# Mutating the interface of a minibinder against a ClpP-related head maturation protease

The target was a bacterial ClpP-related head maturation protease, or possibly one domain of it.

Target sequence: MKKINVKGPIISNDDKWIYDMLEMDSTAPKDVIDALPDDDSDIEVDINSGGGLVTAGSEIYTALMNYSGKVTVNIMGMAASAASVIAMAGNPTRISPVGQIMIHNSAAGVYGDYHDQDKLSDMLKQLNEAMANAYQLKTKLPMDDLLAKMDSETYLNADQAKELGFVDEVMFTDDKIQSQIARTN

Starting binder sequence: DEEFPYAIRIIIDDVREALENGADNEEILEIVEPFLQMFPFTDEEKEVLVRELRAIFREVKERRRRRAQ

Folding the sequences together gives this model.
């Protein structure tokens, strides 16, 4: 089974060179896309990332959703911001008991007059809605609830993430393990 | 090279000074990343940066290895 890591900042393909030179963890769309098997085999995607570039995260999400094999996402520690969007591509998405999801609004700056500021404001709202589409497809929560949670910079622990539908299961609580232990007695 | 953009010279000098003062790779990224956001470097300029930065890292690593012996 192929295992793909989403660790460190989510960055553009163009920025990957500096992270590679410094031997620092990062994830660019090419890192994930080039690692996808040619043969529809099942994959696991392990996430521990504070997020980064929203459009890079969206590209990774889309590539995983288009992948024809089974995609299991494992949230190992943190899936924040753009990384939380990537996590929504799992079927299933699993979370460590000590893991967290964080969702918040996208942010950026621009130099310019008020027309440039208004254009940036509109773009950021559209990016927030794009991120929330991924959350809604996974959770089935109303769009207004999701946008409000992003406004609040919401952190979810494992149980909260499962209860709200952001993940499908919490790891290490497998009833199969409990049943196997009972049988050997 | 005399054709280096002034920004590339600043990055190289700042990284060398930081490394000589014991900076780790995260601190080096914090020096370089603002310039990447501010200036759209060409592929050729990025190659110059990579070459020069790798030379500095090699020099500092060699100096530290000799001290540990």

All structures and binding outcomes here were predicted by computer, and none came from an experiment.

## Where helices 2 and 3 meet the target

The first design changed the binder's V to E at position 32, K to E at position 46 and F to L at position 57. It was predicted to bind more weakly than the starting sequence. V32 in helix 2 had rested against target I18, while in helix 3, F57 had met target L22 and K46 had grazed target D14 and W17. The mutant could not be placed reliably on the target. A carboxylate beside an isoleucine and another near an aspartate were plausible liabilities, but no single mutation could be blamed.

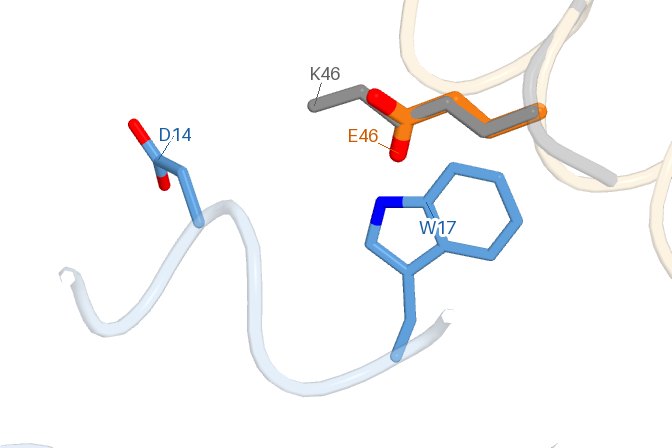
K to E at position 46 near target D14 and W17, overlaid on the earlier pose, with the old side chain gray, the new one orange and target residues blue. Throughout, dashed lines are the polar contacts of just the one model drawn; the text follows the consensus of the predictions, so the two can differ.

The next design, N to Q at position 25, V to S at position 50 and L to P at position 53, came out behind in the prediction. N25 in helix 2 had hydrogen-bonded to the backbone of target L22 and leaned on L22 and M24. In helix 3, V50 had contacted target W17, and L53 target M21. No dependable binding arrangement emerged. Proline lacks the backbone NH that a helix needs and may have distorted helix 3, though the other mutations could also have mattered.

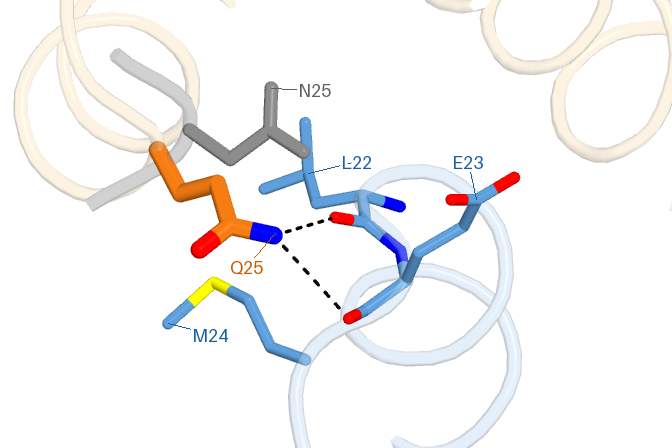
N to Q at position 25, with target L22, E23 and M24.

Combining L to Y at position 29, K to G at position 46 and R to N at position 54 was predicted to destabilize the complex. L29 in helix 2 had nestled among target I18, Y19, L22 and M24, whereas K46 had only brushed target D14 and W17, and R54 target M21. The mutant's position was uncertain. Tyrosine may have been too bulky for the leucine's site, and glycine may have loosened helix 3.

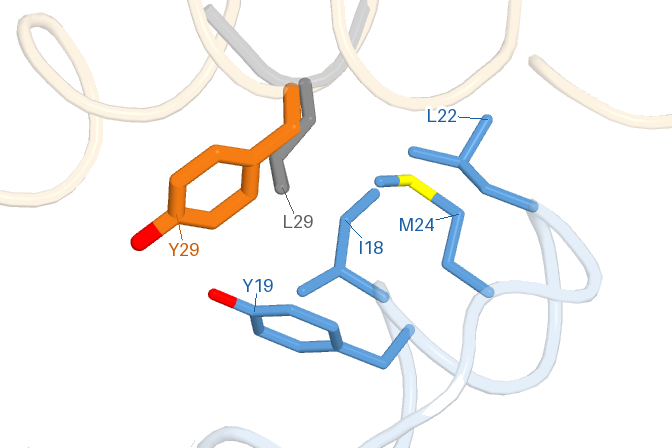
L to Y at position 29, overlaid on the earlier pose among target I18, Y19, L22 and M24.

With E to L at position 33 and K to R at position 46, the design was expected to be a stronger binder. It became the running best, and both mutations were carried forward. E33 in helix 2 had made no lasting contact, but L33 lay against target D15. R46, like the lysine before it, only skimmed target D14 and W17. Removing a negative charge near two target aspartates while adding some packing was a reasonable explanation, although neither mutation was tried alone.

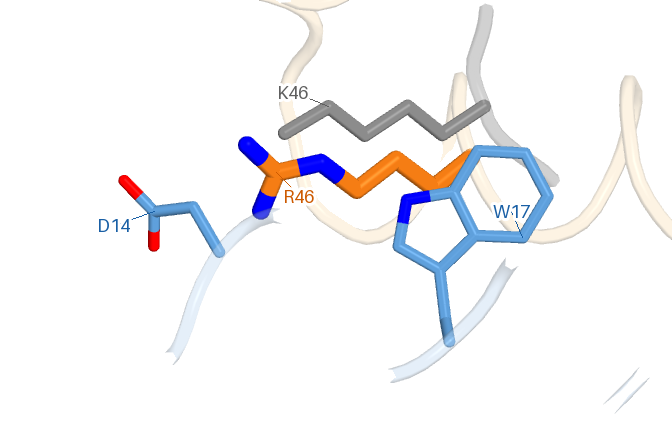
K to R at position 46 beside target D14 and W17.

## Around target I18, M21 and L22

A single mutation, L to F at position 29, was predicted to make binding far weaker than that of the running best. Leucine had fitted between target I18, Y19, L22 and M24, and with phenylalanine no trustworthy pose was found. Since phenylalanine is also hydrophobic, the likely problem was shape: a rigid, flat ring had replaced a smaller branched side chain. The earlier design with tyrosine here was consistent with that reading.

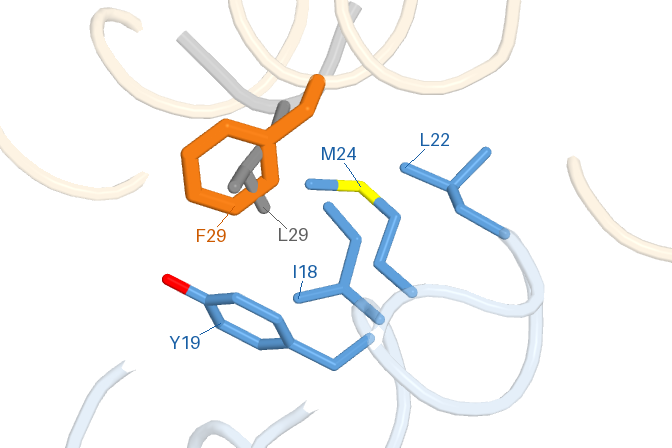
L to F at position 29, with target I18, Y19, L22 and M24.

For I to W at position 28, the predicted effect was strongly negative. I28 in helix 2 had sat against target L22, and the tryptophan version had no well-defined place on the target. Binder N25, L29 and F57 also gathered around that leucine, so there was probably little room for an indole ring.

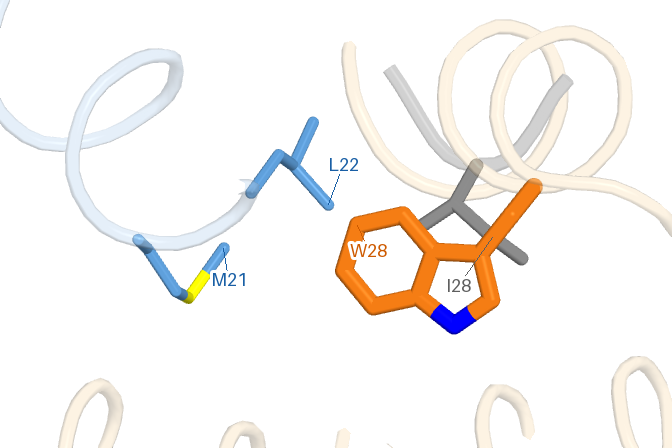
I to W at position 28 near target M21 and L22.

The design with L to Q at position 49 and L to R at position 53 came out far behind in the prediction. These helix 3 leucines had covered target W17 and M21, respectively. The mutant could not be modelled in place with any certainty. An amide and a charged group are costly to remove from water, and probably made poor partners for those largely nonpolar side chains.

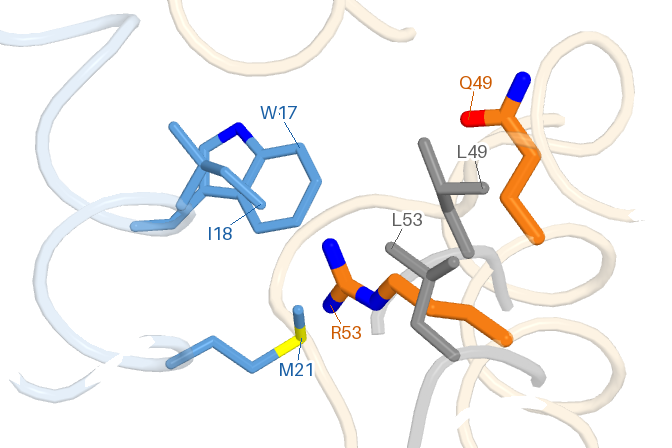
L to R at position 53 and L to Q at position 49, overlaid on the earlier pose with target W17, I18 and M21.

Pairing V to L at position 32 with L to R at position 53 gave what was expected to be a weaker binder. V32 had touched target I18 and L53 target M21, but the new contacts could not be read from the doubtful pose. Arginine beside the methionine was again a suspect, although the extra bulk at position 32 may have contributed.

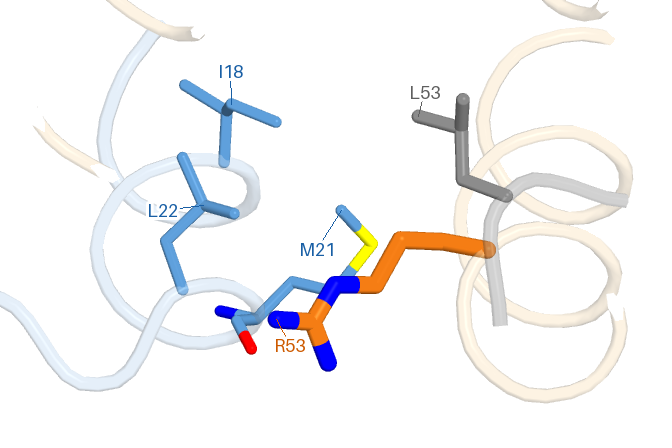
L to R at position 53, overlaid on the earlier pose with target I18, M21 and L22.

Mutating N to G at position 25 and E to L at position 26, at the start of helix 2, had a negative predicted effect. G25 lost the hydrogen bond to the backbone of target L22 and kept only glancing contact with L22 and M24. L26 hardly reached target M24, just like the glutamate, and binder L36 lost its contact with target I18. The design seemed to give up a polar anchor without gaining hydrophobic packing in return.

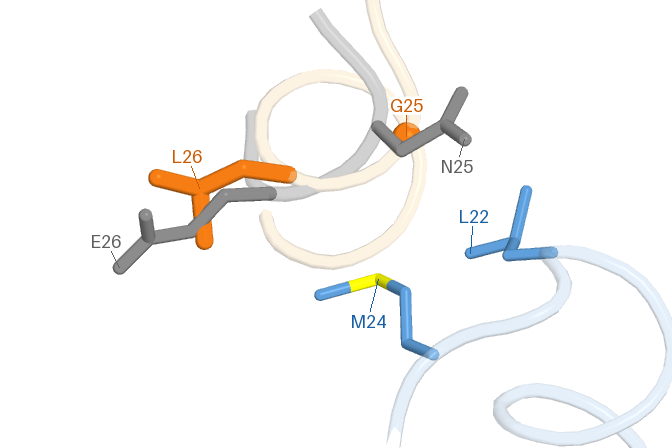
N to G at position 25 and E to L at position 26, with target L22 and M24.

## Around target D15 and W17

The design carrying L to F at position 49 and R to F at position 54 was predicted to bind more weakly. F49 met target W17 as the leucine had, and F54 met target M21, which R54 also contacted in the running best. The partners were unchanged, so the contacts did not explain the result.

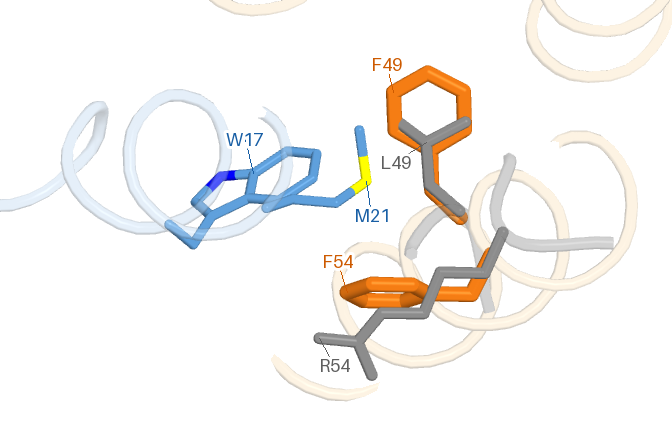
R to F at position 54 and L to F at position 49, with target W17 and M21.

Together, L to I at position 36 and L to A at position 53 were predicted to destabilize the complex. I36 in helix 2 still touched target W17 and I18, and A53 still touched target M21, but the surroundings shifted. Binder L33 gained contact with target I18, binder F41 with target W17, and binder V50 with target M21. Meanwhile, binder N25 stopped resting against target L22, and binder L29 and V32 came away from target I18. The binder may have settled differently around the smaller alanine or the beta-branched isoleucine, at the expense of helix 2's fit.

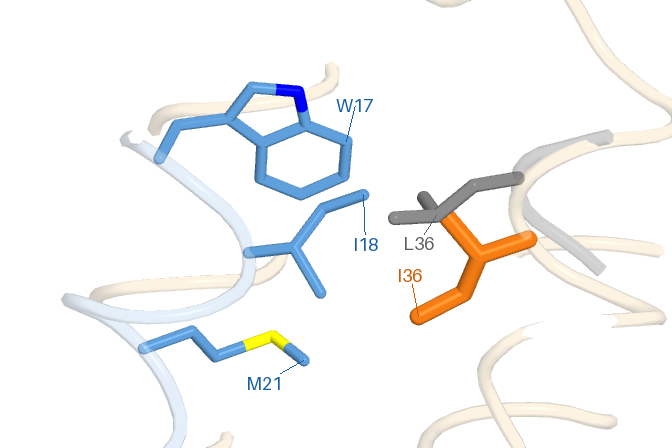
L to I at position 36 near target W17, I18 and M21, with the old binder overlaid on the new pose.

On its own, L to D at position 33 came out behind in the prediction. Leucine had lain against target D15, and the aspartate version yielded no reliable complex. Repulsion between the two aspartates was a likely cause, along with the lost packing. That also fitted the earlier predicted gain when glutamate was replaced here.

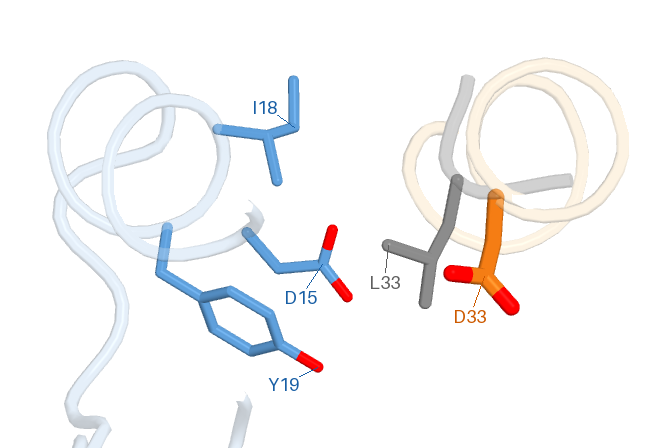
L to D at position 33, with target D15, I18 and Y19.

With R to D at position 46 and L to W at position 49, the design was expected to be a much weaker binder. R46 had been at the fringe of target D14 and W17, and L49 had pressed against W17. Where the mutant would sit remained unclear. Aspartate may have repelled target D14, as glutamate might have in the first design, and tryptophan may have crowded target W17.

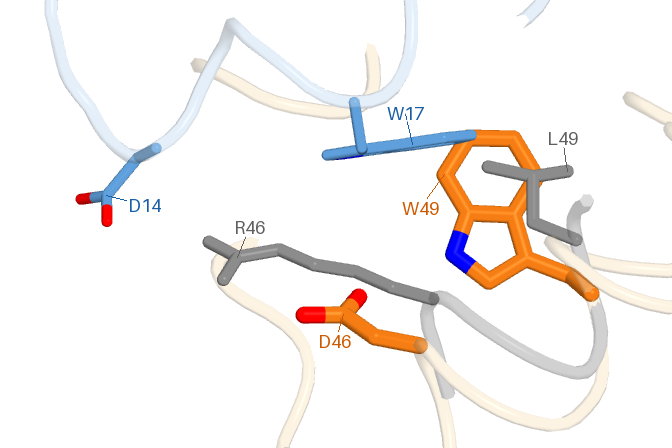
L to W at position 49 and R to D at position 46, with target D14 and W17.

The mutation L to S at position 36 was predicted to stabilize the complex, and it joined L33 and R46 in the running best. Leucine had contacted target W17 and I18, whereas serine only brushed D15, W17 and I18. Next door, binder Q37 gained a hydrogen bond to target D15, while binder R54 lost its contact with target M21. A smaller, polar side chain may have let this end of helix 2 approach the aspartate more favorably. If so, the benefit came through a neighbor of the mutated residue.

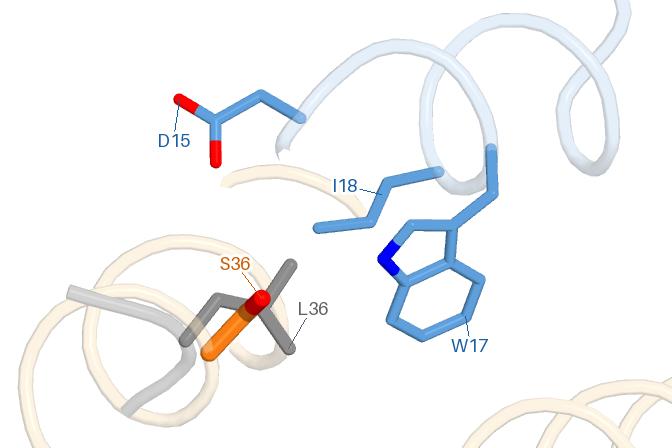
L to S at position 36, with target D15, W17 and I18.

The following design combined E to M at position 26, S to G at position 36 and L to G at position 49, and was predicted to bind far more weakly. M26 stayed at the margin of target M24. G36 lost the serine's light contacts, and G49 no longer held target W17. Uncovering that tryptophan was a plausible cost, and two glycines could also have made the helices less stable, but these effects could not be separated.

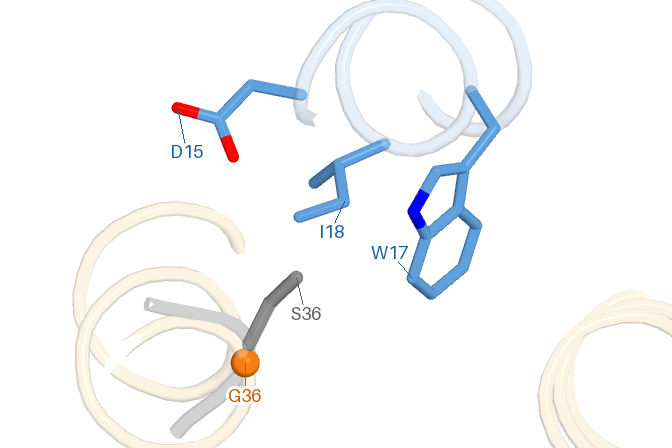
S to G at position 36, with target D15, W17 and I18.

## Helix 3 opposite target M21

The predicted effect of V to G at position 50 with I to L at position 56 was negative. V50 had been in firm contact with target W17, while glycine scarcely reached W17 or M21. Position 56 had no steady partner on the target before or after. Losing the valine side chain was the more visible explanation, though a change within the binder's own fold was also possible.

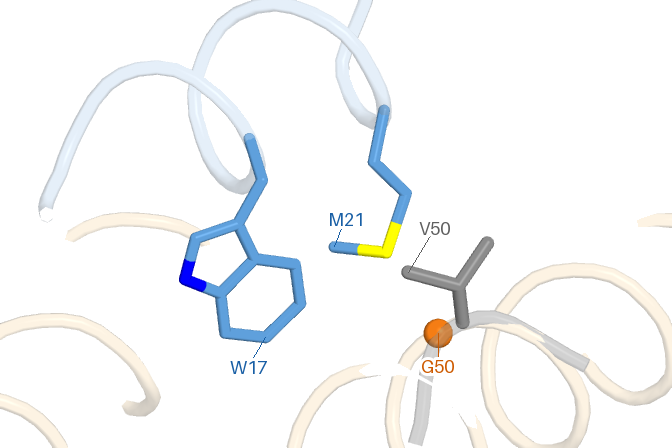
V to G at position 50, with target W17 and M21.

A design with the binder mutations D to A at position 13, D to R at position 14 and R to K at position 54 came out ahead in the prediction and became the running best. K54 settled against target M21, which R54 had no longer reached consistently. Positions 13 and 14, in helix 1, made no lasting target contact in either version. Lysine's flexible hydrocarbon stem may have suited the methionine, and a less negative binder may have suited this acidic target, but no one mutation could be credited.

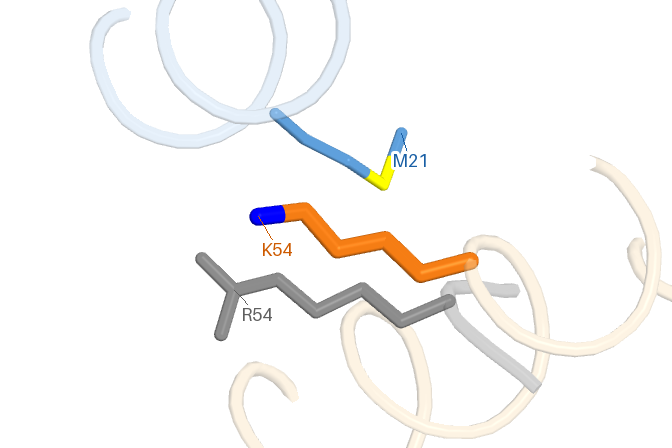
R to K at position 54 beside target M21.

## The interface as a whole

That design was the best overall, and was predicted to bind far more tightly than the starting sequence, with a confidently modelled interface. It carried D to A at position 13, D to R at position 14, E to L at position 33, L to S at position 36, K to R at position 46 and R to K at position 54.

Final binder sequence: DEEFPYAIRIIIARVREALENGADNEEILEIVLPFSQMFPFTDEEREVLVRELKAIFREVKERRRRRAQ

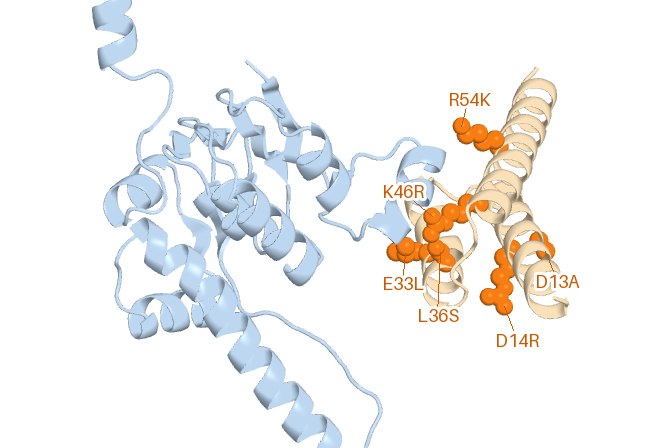
The whole final complex, with the target pale blue, the binder pale orange and side chains that differ from the start as orange spheres.

The predictions favored a mostly aliphatic face on helices 2 and 3, fitted around the target's exposed hydrophobic residues. In helix 2, I28 met target L22, L29 met target Y19, L22 and M24, V32 met target I18, and L33 met target D15 and I18. In helix 3, L49 and V50 covered target W17, while V50, L53 and K54 surrounded target M21, and F57 rested on target L22.

At the edges, they favored polar partners: N25 hydrogen-bonding to the backbone of target L22, Q37 hydrogen-bonding to target D15 with a small serine beside it at position 36, and R46, which in the final model formed a salt bridge with target D14 and lay against W17.

The clearest things to avoid, from single mutations, were large aromatic rings at positions 28 and 29 and an acidic residue at position 33. With less certainty, because the mutations came in groups, the predictions also disfavored acids at position 46, glycine along the interface, and replacing the leucines at positions 49 and 53 with polar, much smaller or bulkier residues.